How does a protein grip a surface where oily side chains lie beside charged ones? Covering hydrocarbon releases water, but covering a charge is costly unless a partner replaces the water it loses. That was the problem posed by this site, a patch of helix, strand and loop on a DUF4325 domain-containing protein from Enterobacteriaceae. The binder was a nanobody.

Target sequence: MSNVTIDFNKLVGATTKKLFAGRANGQEAYNYFNLKQFNTDGKDLIYILMPESIVVSSSYFLGMLEKIIPDYSKPSDFFKVTILDGEQYKEGMLSEFDRAVKRGLRKNAPLF

Starting nanobody: QVQLVESGGGLVQPGGRLRLSCAASGFSSLGGQAQWYRQSPGTERELVAAINVDFGYTDYGDSVKGRFTISRDNAKTTVYLEMNSLKPEDTATYYCSAHRSSQQYWGRGTQVTVSS

Every structure and binding effect described here was a computational prediction, not a measurement. Numbering ran sequentially along each chain, with no antibody scheme. All mutations were in the nanobody, and each candidate was built from and compared with the current lead, initially the starting design.

## Candidate 1: Tyr57Lys and Ser102Val

Tyr57, in CDR2, lay against the target's Pro75, Ser76 and Phe79. Ser102, in CDR3, touched target Tyr47 and hydrogen-bonded to Asp85 through both backbone and side chain. The calculation disfavored the pair. No reliable complex emerged, so neither a charge beside Phe79 nor the lost serine hydroxyl could be singled out.

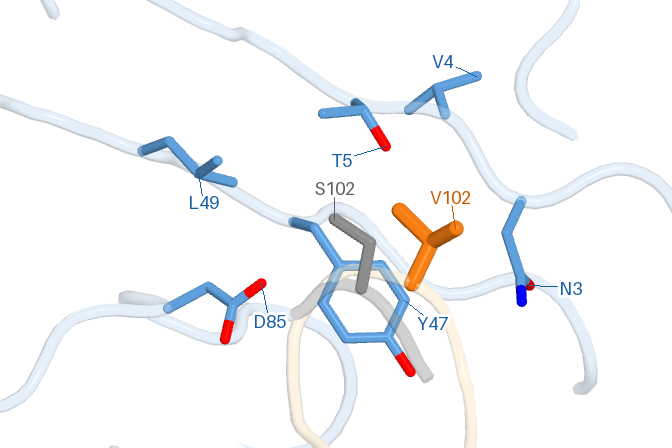
Ser102Val, overlaid on the earlier pose near target Tyr47 and Asp85, with the old side chain gray, the new one orange and target residues blue. Only one of the repeated predictions is pictured each time, with dashes for its possible hydrogen bonds; the discussion ignores those that don't recur across predictions.

## Candidate 2: Tyr57Trp and Ser102Thr

The same two positions, facing target Phe79 and Asp85, took more conservative replacements. The prediction hardly moved, and the lead stayed. Trp57 covered target Phe79 and Lys80, while Thr102 touched Thr5 and Tyr47 and kept only the backbone bond to Asp85. Gains and losses may have balanced.

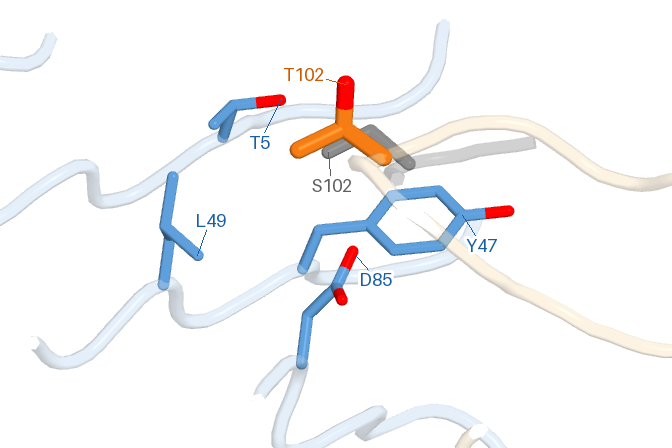
Ser102Thr beside target Thr5, Tyr47 and Asp85.

## Candidate 3: Gly31Tyr and Gln33Tyr

In CDR1, Gly31 grazed target Leu84 and Gly86, while Gln33 rested on Ile83 and hydrogen-bonded to the Lys80 backbone. This combination was disfavored, and its binding geometry was uncertain. Two added rings may have crowded the interface.

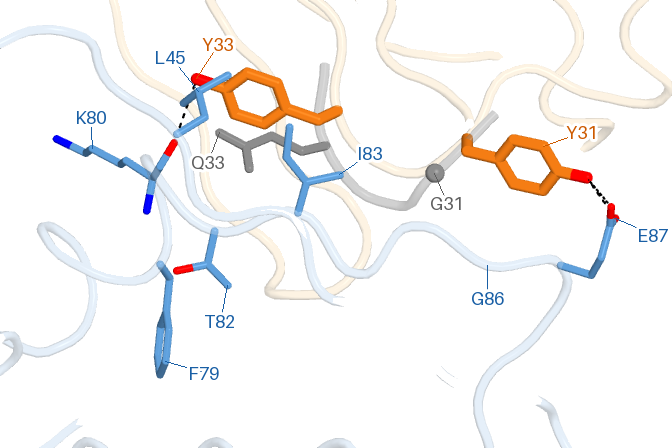
Gly31Tyr and Gln33Tyr near target Lys80, Ile83 and Gly86.

## Candidate 4: Ser28Thr and Ser102Gly

Ser28, in CDR1, hydrogen-bonded to target Glu87, and Ser102 to Asp85. The calculation was indifferent, so neither mutation was kept. Thr28 preserved its bond and Gly102 retained the backbone link, suggesting that the side chain at 102 was dispensable.

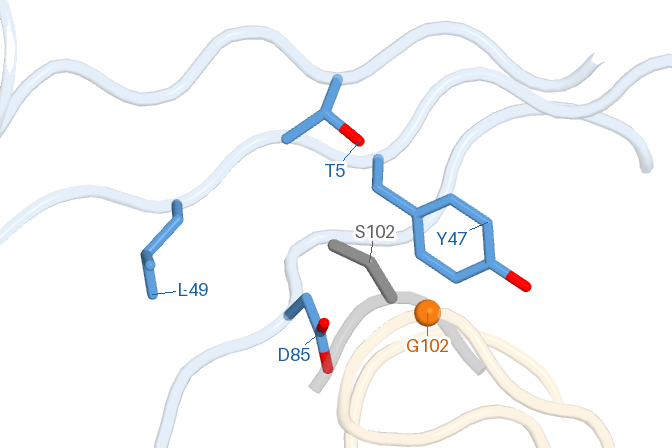
Ser102Gly near target Tyr47 and Asp85.

## Candidate 5: Phe55Asn and Arg100Lys

Phe55, in CDR2, sat among the target's Phe79, Leu84, Leu94 and Phe97. Arg100, in CDR3, formed a salt bridge with target Glu87. Predicted binding weakened, and no dependable pose was found. Since lysine preserved the charge, the likelier culprit was a polar amide in a hydrophobic pocket.

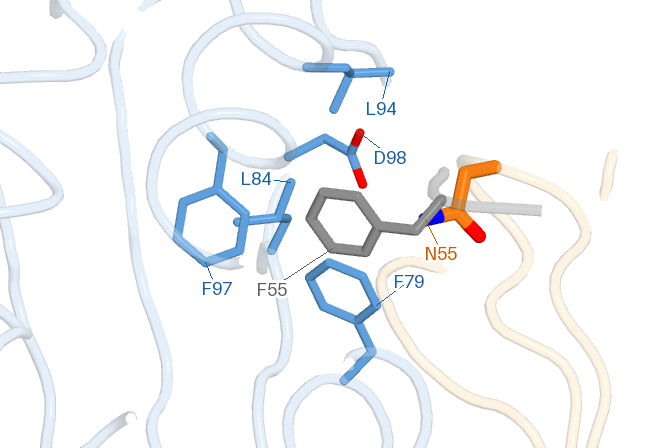
Phe55Asn, overlaid on the earlier pose among target Phe79, Leu84, Leu94 and Phe97.

## Candidate 6: Phe55Ala

Here the ring in that target pocket was cut back to a methyl group, with nothing else changed. The calculation disfavored it and could not place the nanobody convincingly. Being nonpolar was apparently insufficient without the bulk to fill the space.

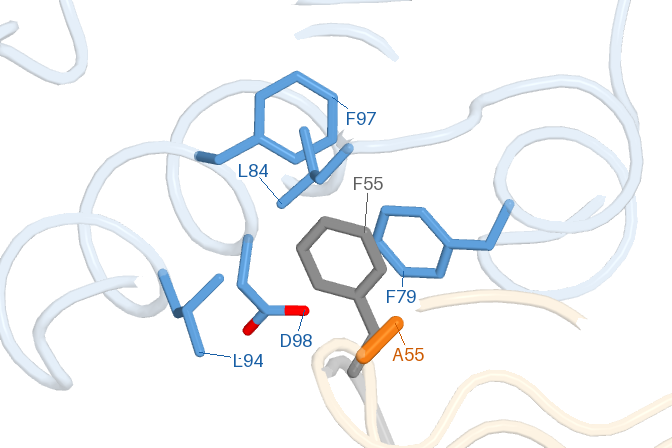
Phe55Ala, overlaid on the earlier pose near target Phe79, Leu84 and Phe97.

## Candidate 7: Phe55Leu

Leucine now replaced the ring among those four hydrophobic target residues. The result was a computational tie, leaving the lead unchanged. Leu55 reached target Phe79, Leu84 and Phe97, though not Leu94. The pocket seemed to need hydrophobic volume more than aromaticity.

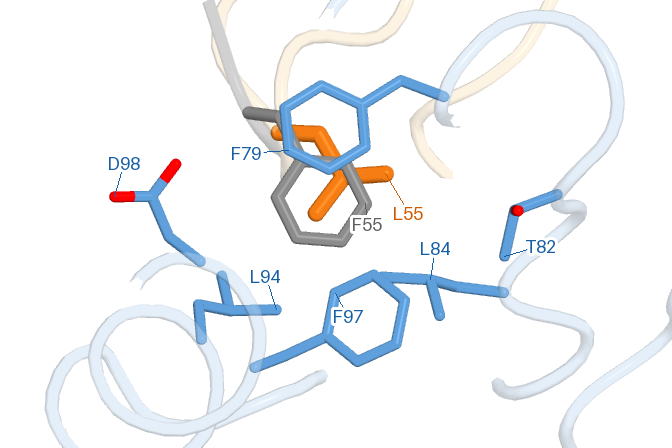
Phe55Leu among target Phe79, Leu84, Leu94 and Phe97.

## Candidate 8: Gln33Tyr and Gln103Arg

Gln33 contacted target Lys80 and Ile83, whereas Gln103, in CDR3, only brushed Tyr47. Neither favored nor disfavored, the pair was set aside. Tyr33 reproduced the glutamine's contacts, and Arg103 remained peripheral. With tyrosine tolerated at 33, Gly31Tyr became the main suspect in candidate 3.

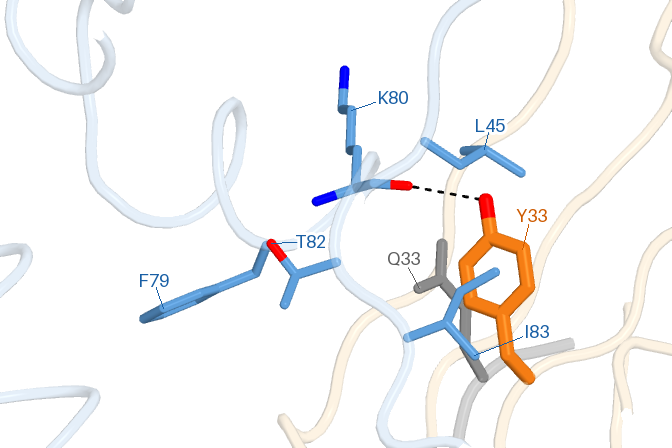
Gln33Tyr beside target Lys80 and Ile83.

## Candidate 9: Tyr57Lys and Arg100Phe

These mutations removed the ring lying on target Pro75, Ser76 and Phe79, and the charge paired with Glu87. The calculation went against them, yielding no trustworthy complex. Both candidates carrying Lys57 had now lost ground, hinting that a charge suited this spot poorly, although each carried a second mutation.

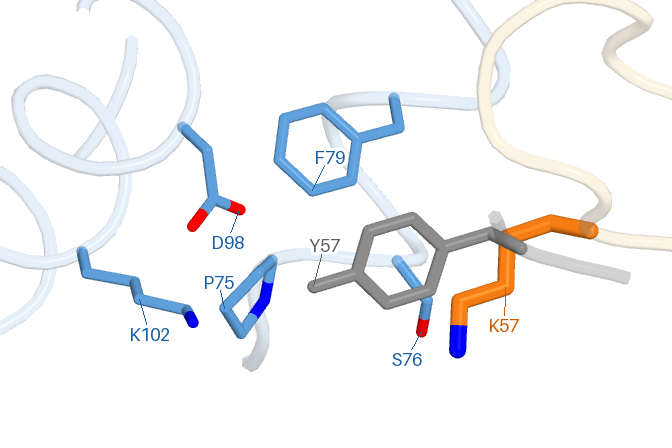
Tyr57Lys near target Pro75, Ser76 and Phe79.

## Candidate 10: Phe55Asn and Arg100Gly

Asparagine again replaced the ring in the target's Phe79 pocket, and the arginine facing Glu87 lost its side chain. This pair was disfavored, with no settled pose. Underfilling the pocket could have sufficed, as with alanine, so the salt bridge's value remained unknown.

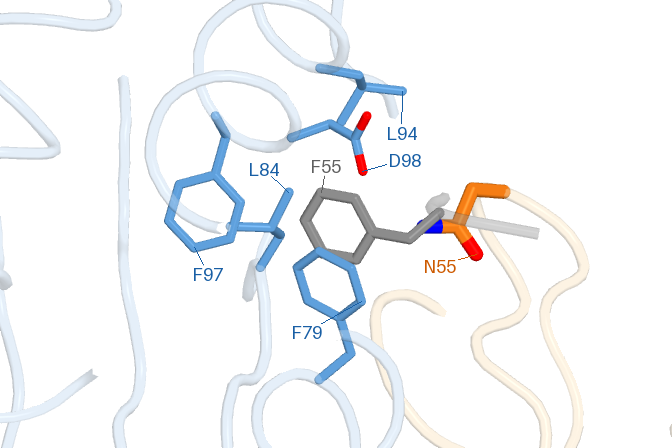
Phe55Asn, overlaid on the earlier pose near target Phe79, Leu94 and Phe97.

## Candidate 11: Asp54His and Phe55Met

Asp54, in CDR2, touched only target Leu94, next to the pocket holding Phe55. The calculation strongly favored this candidate, and it became the current lead.

His54 packed against target Leu84, Tyr89 and Leu94 and hydrogen-bonded to the Gly86 backbone. Met55 contacted target Phe79, Leu84, Leu94 and Asp98. The nanobody's Ser29 and Asn52 also gained hydrogen bonds, to target Glu87 and the Thr82 backbone respectively. Exchanging a carboxylate beside leucine for a ring that could both pack and bond plausibly helped, but the two mutations were never separated.

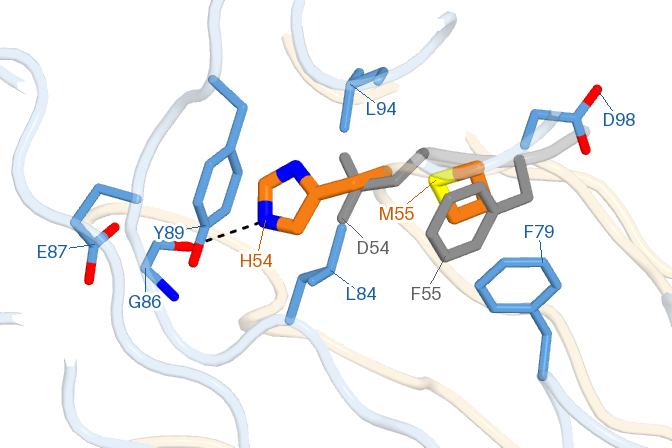
Asp54His and Phe55Met among target Phe79, Leu84, Gly86, Tyr89 and Leu94.

## Candidate 12: His99Arg

In the current lead, His99 of CDR3 hydrogen-bonded to target Tyr47 and rested on Ile83. Arginine was favored by the calculation and carried forward. It gave up that bond but lay across target Leu45 and Ile83. Its long, flexible stem may have fitted these strand residues better, while bringing positive charge toward an acidic region.

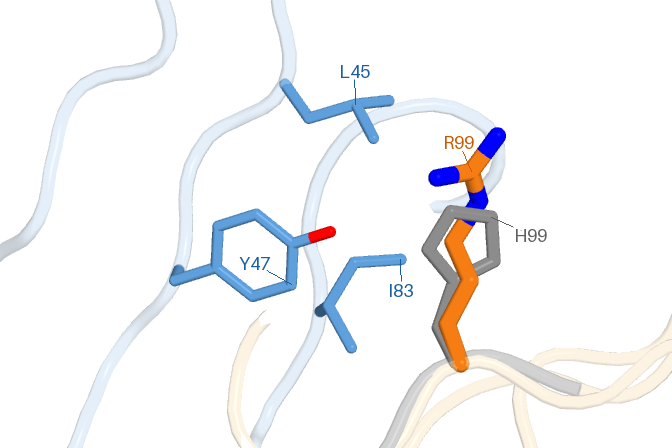
His99Arg beside target Leu45, Tyr47 and Ile83.

## Candidate 13: His54Ser and Tyr57Phe

His54 bridged the target's hydrophobic residues and Gly86 backbone. Tyr57 lay along Pro75, Ser76 and Phe79 and now hydrogen-bonded to target Asp98. The calculation heavily disfavored the pair and gave no credible arrangement. Serine was probably too short to replace histidine, though the missing tyrosine hydroxyl could have contributed.

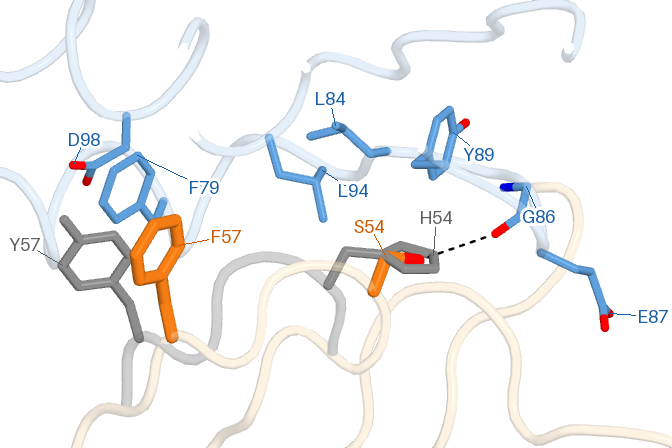
His54Ser and Tyr57Phe near target Phe79, Gly86, Tyr89 and Asp98.

## Candidate 14: Gln33Arg and Tyr57Val

Gln33 still contacted target Ile83 and the Lys80 backbone, and Tyr57 still bonded to Asp98. Favored by the calculation, this candidate took over as the current lead.

Arg33 packed on target Leu45 and Ile83, and Val57 on Ser76, Phe79 and Lys80. In this model the nanobody's Arg99 lay against target Tyr47 and formed a salt bridge with Asp85. Neither mutation could be credited alone, but the Asp98 bond was evidently expendable, which pointed toward His54Ser as the trouble in candidate 13.

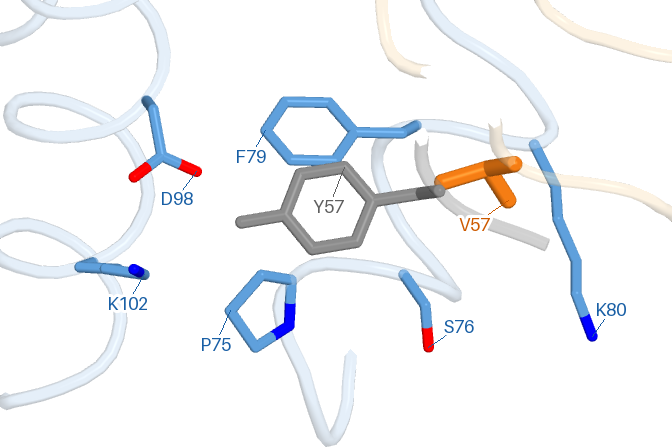
Tyr57Val beside target Ser76, Phe79 and Lys80.

## Candidate 15: Arg99Tyr

This single mutation replaced the arginine that touched target Tyr47 and paired with Asp85. It was sharply disfavored. Tyr99 kept the Tyr47 contact but lost the salt bridge. Arginine had now outperformed two ring side chains here, probably by combining reach with positive charge.

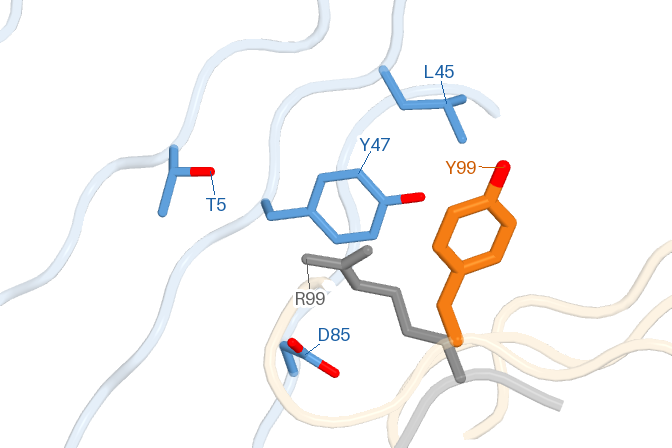
Arg99Tyr near target Tyr47 and Asp85.

## Candidate 16: His54Leu

His54 contacted target Leu84, Gln88, Tyr89 and Leu94, besides bonding to the Gly86 backbone. The calculation disfavored leucine by a wide margin, and the pose became unreliable. Similar bulk was not enough, so histidine's hydrogen bond, its flat shape, or both seemed to matter.

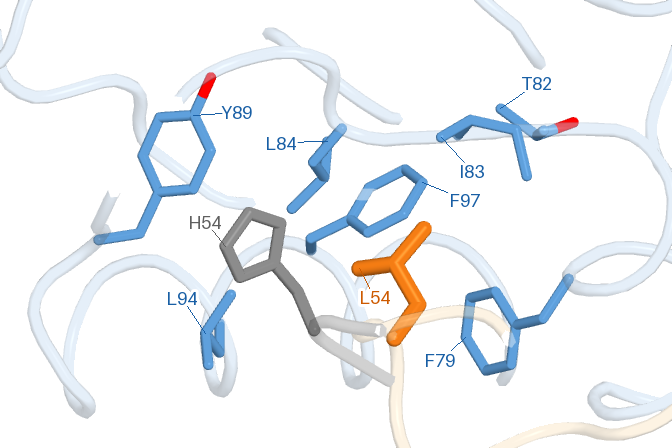
His54Leu, overlaid on the earlier pose near target Leu84, Tyr89 and Leu94.

## Candidate 17: Ser102Gly

Ser102, with its two hydrogen bonds to target Asp85, was now changed alone. The calculation showed no real preference, and serine stayed. Gly102 kept the backbone bond, supporting the earlier inference that the hydroxyl added little.

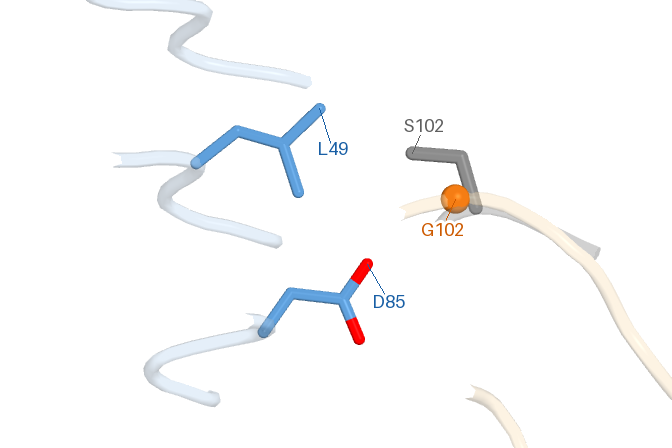
Ser102Gly beside target Leu49 and Asp85.

## Candidate 18: Arg33Phe and Ser101Asn

Arg33 lay on target Leu45 and Ile83, while Ser101, in CDR3, skimmed Asp85 and Glu87. The pair was disfavored and dropped. Phe33 touched the same residues, and Asn101 made a backbone-to-backbone bond with target Asp85. The nanobody's Ser102 lost its side-chain bond and Ser29 its packing on target Glu87, but these small shifts did not clearly explain the decline.

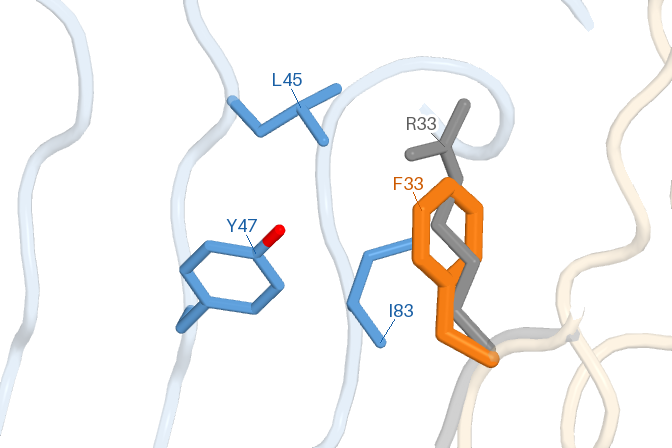
Arg33Phe beside target Leu45, Tyr47 and Ile83.

## What the target wanted

The best design was candidate 14, carrying Gln33Arg, Asp54His, Phe55Met, Tyr57Val and His99Arg. It had a confidently modelled interface and was strongly favored over the start.

Final nanobody: QVQLVESGGGLVQPGGRLRLSCAASGFSSLGGRAQWYRQSPGTERELVAAINVHMGVTDYGDSVKGRFTISRDNAKTTVYLEMNSLKPEDTATYYCSARRSSQQYWGRGTQVTVSS

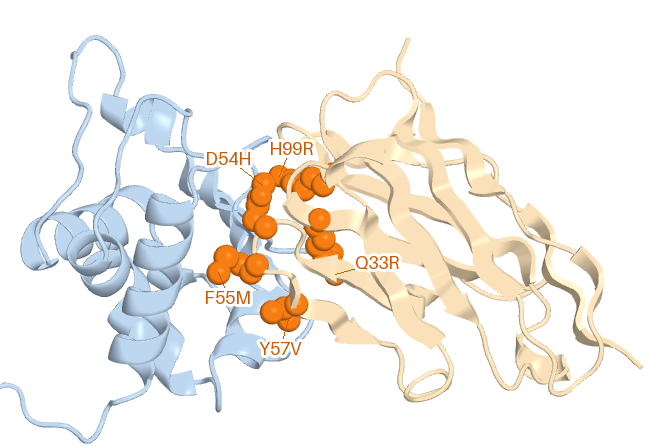
The final complex, with the target pale blue, the nanobody pale orange and the mutated side chains as orange spheres.

The predictions favored an interface carried by nanobody positions 54, 55 and 99. At 54 they preferred histidine, packing against target Leu84, Tyr89 and Leu94 while bonding to the Gly86 backbone. At 55 they called for a sizeable hydrophobic side chain, such as methionine, phenylalanine or leucine, near target Phe79 and Phe97. At 99 they preferred arginine, within reach of target Tyr47 and Asp85.

The edges were more forgiving. Position 57 accepted valine or large aromatic rings against target Phe79, position 33 accepted several side chains over Ile83, and even glycine at 102 could bond to Asp85. Arg100 kept its salt bridge to target Glu87, though its worth was never isolated.

The clearest things to avoid, by these predictions, were alanine at 55, leucine at 54 and tyrosine at 99. Asparagine at 55, serine at 54, lysine at 57 and tyrosine at 31 were also suspect, but were tried only alongside other mutations.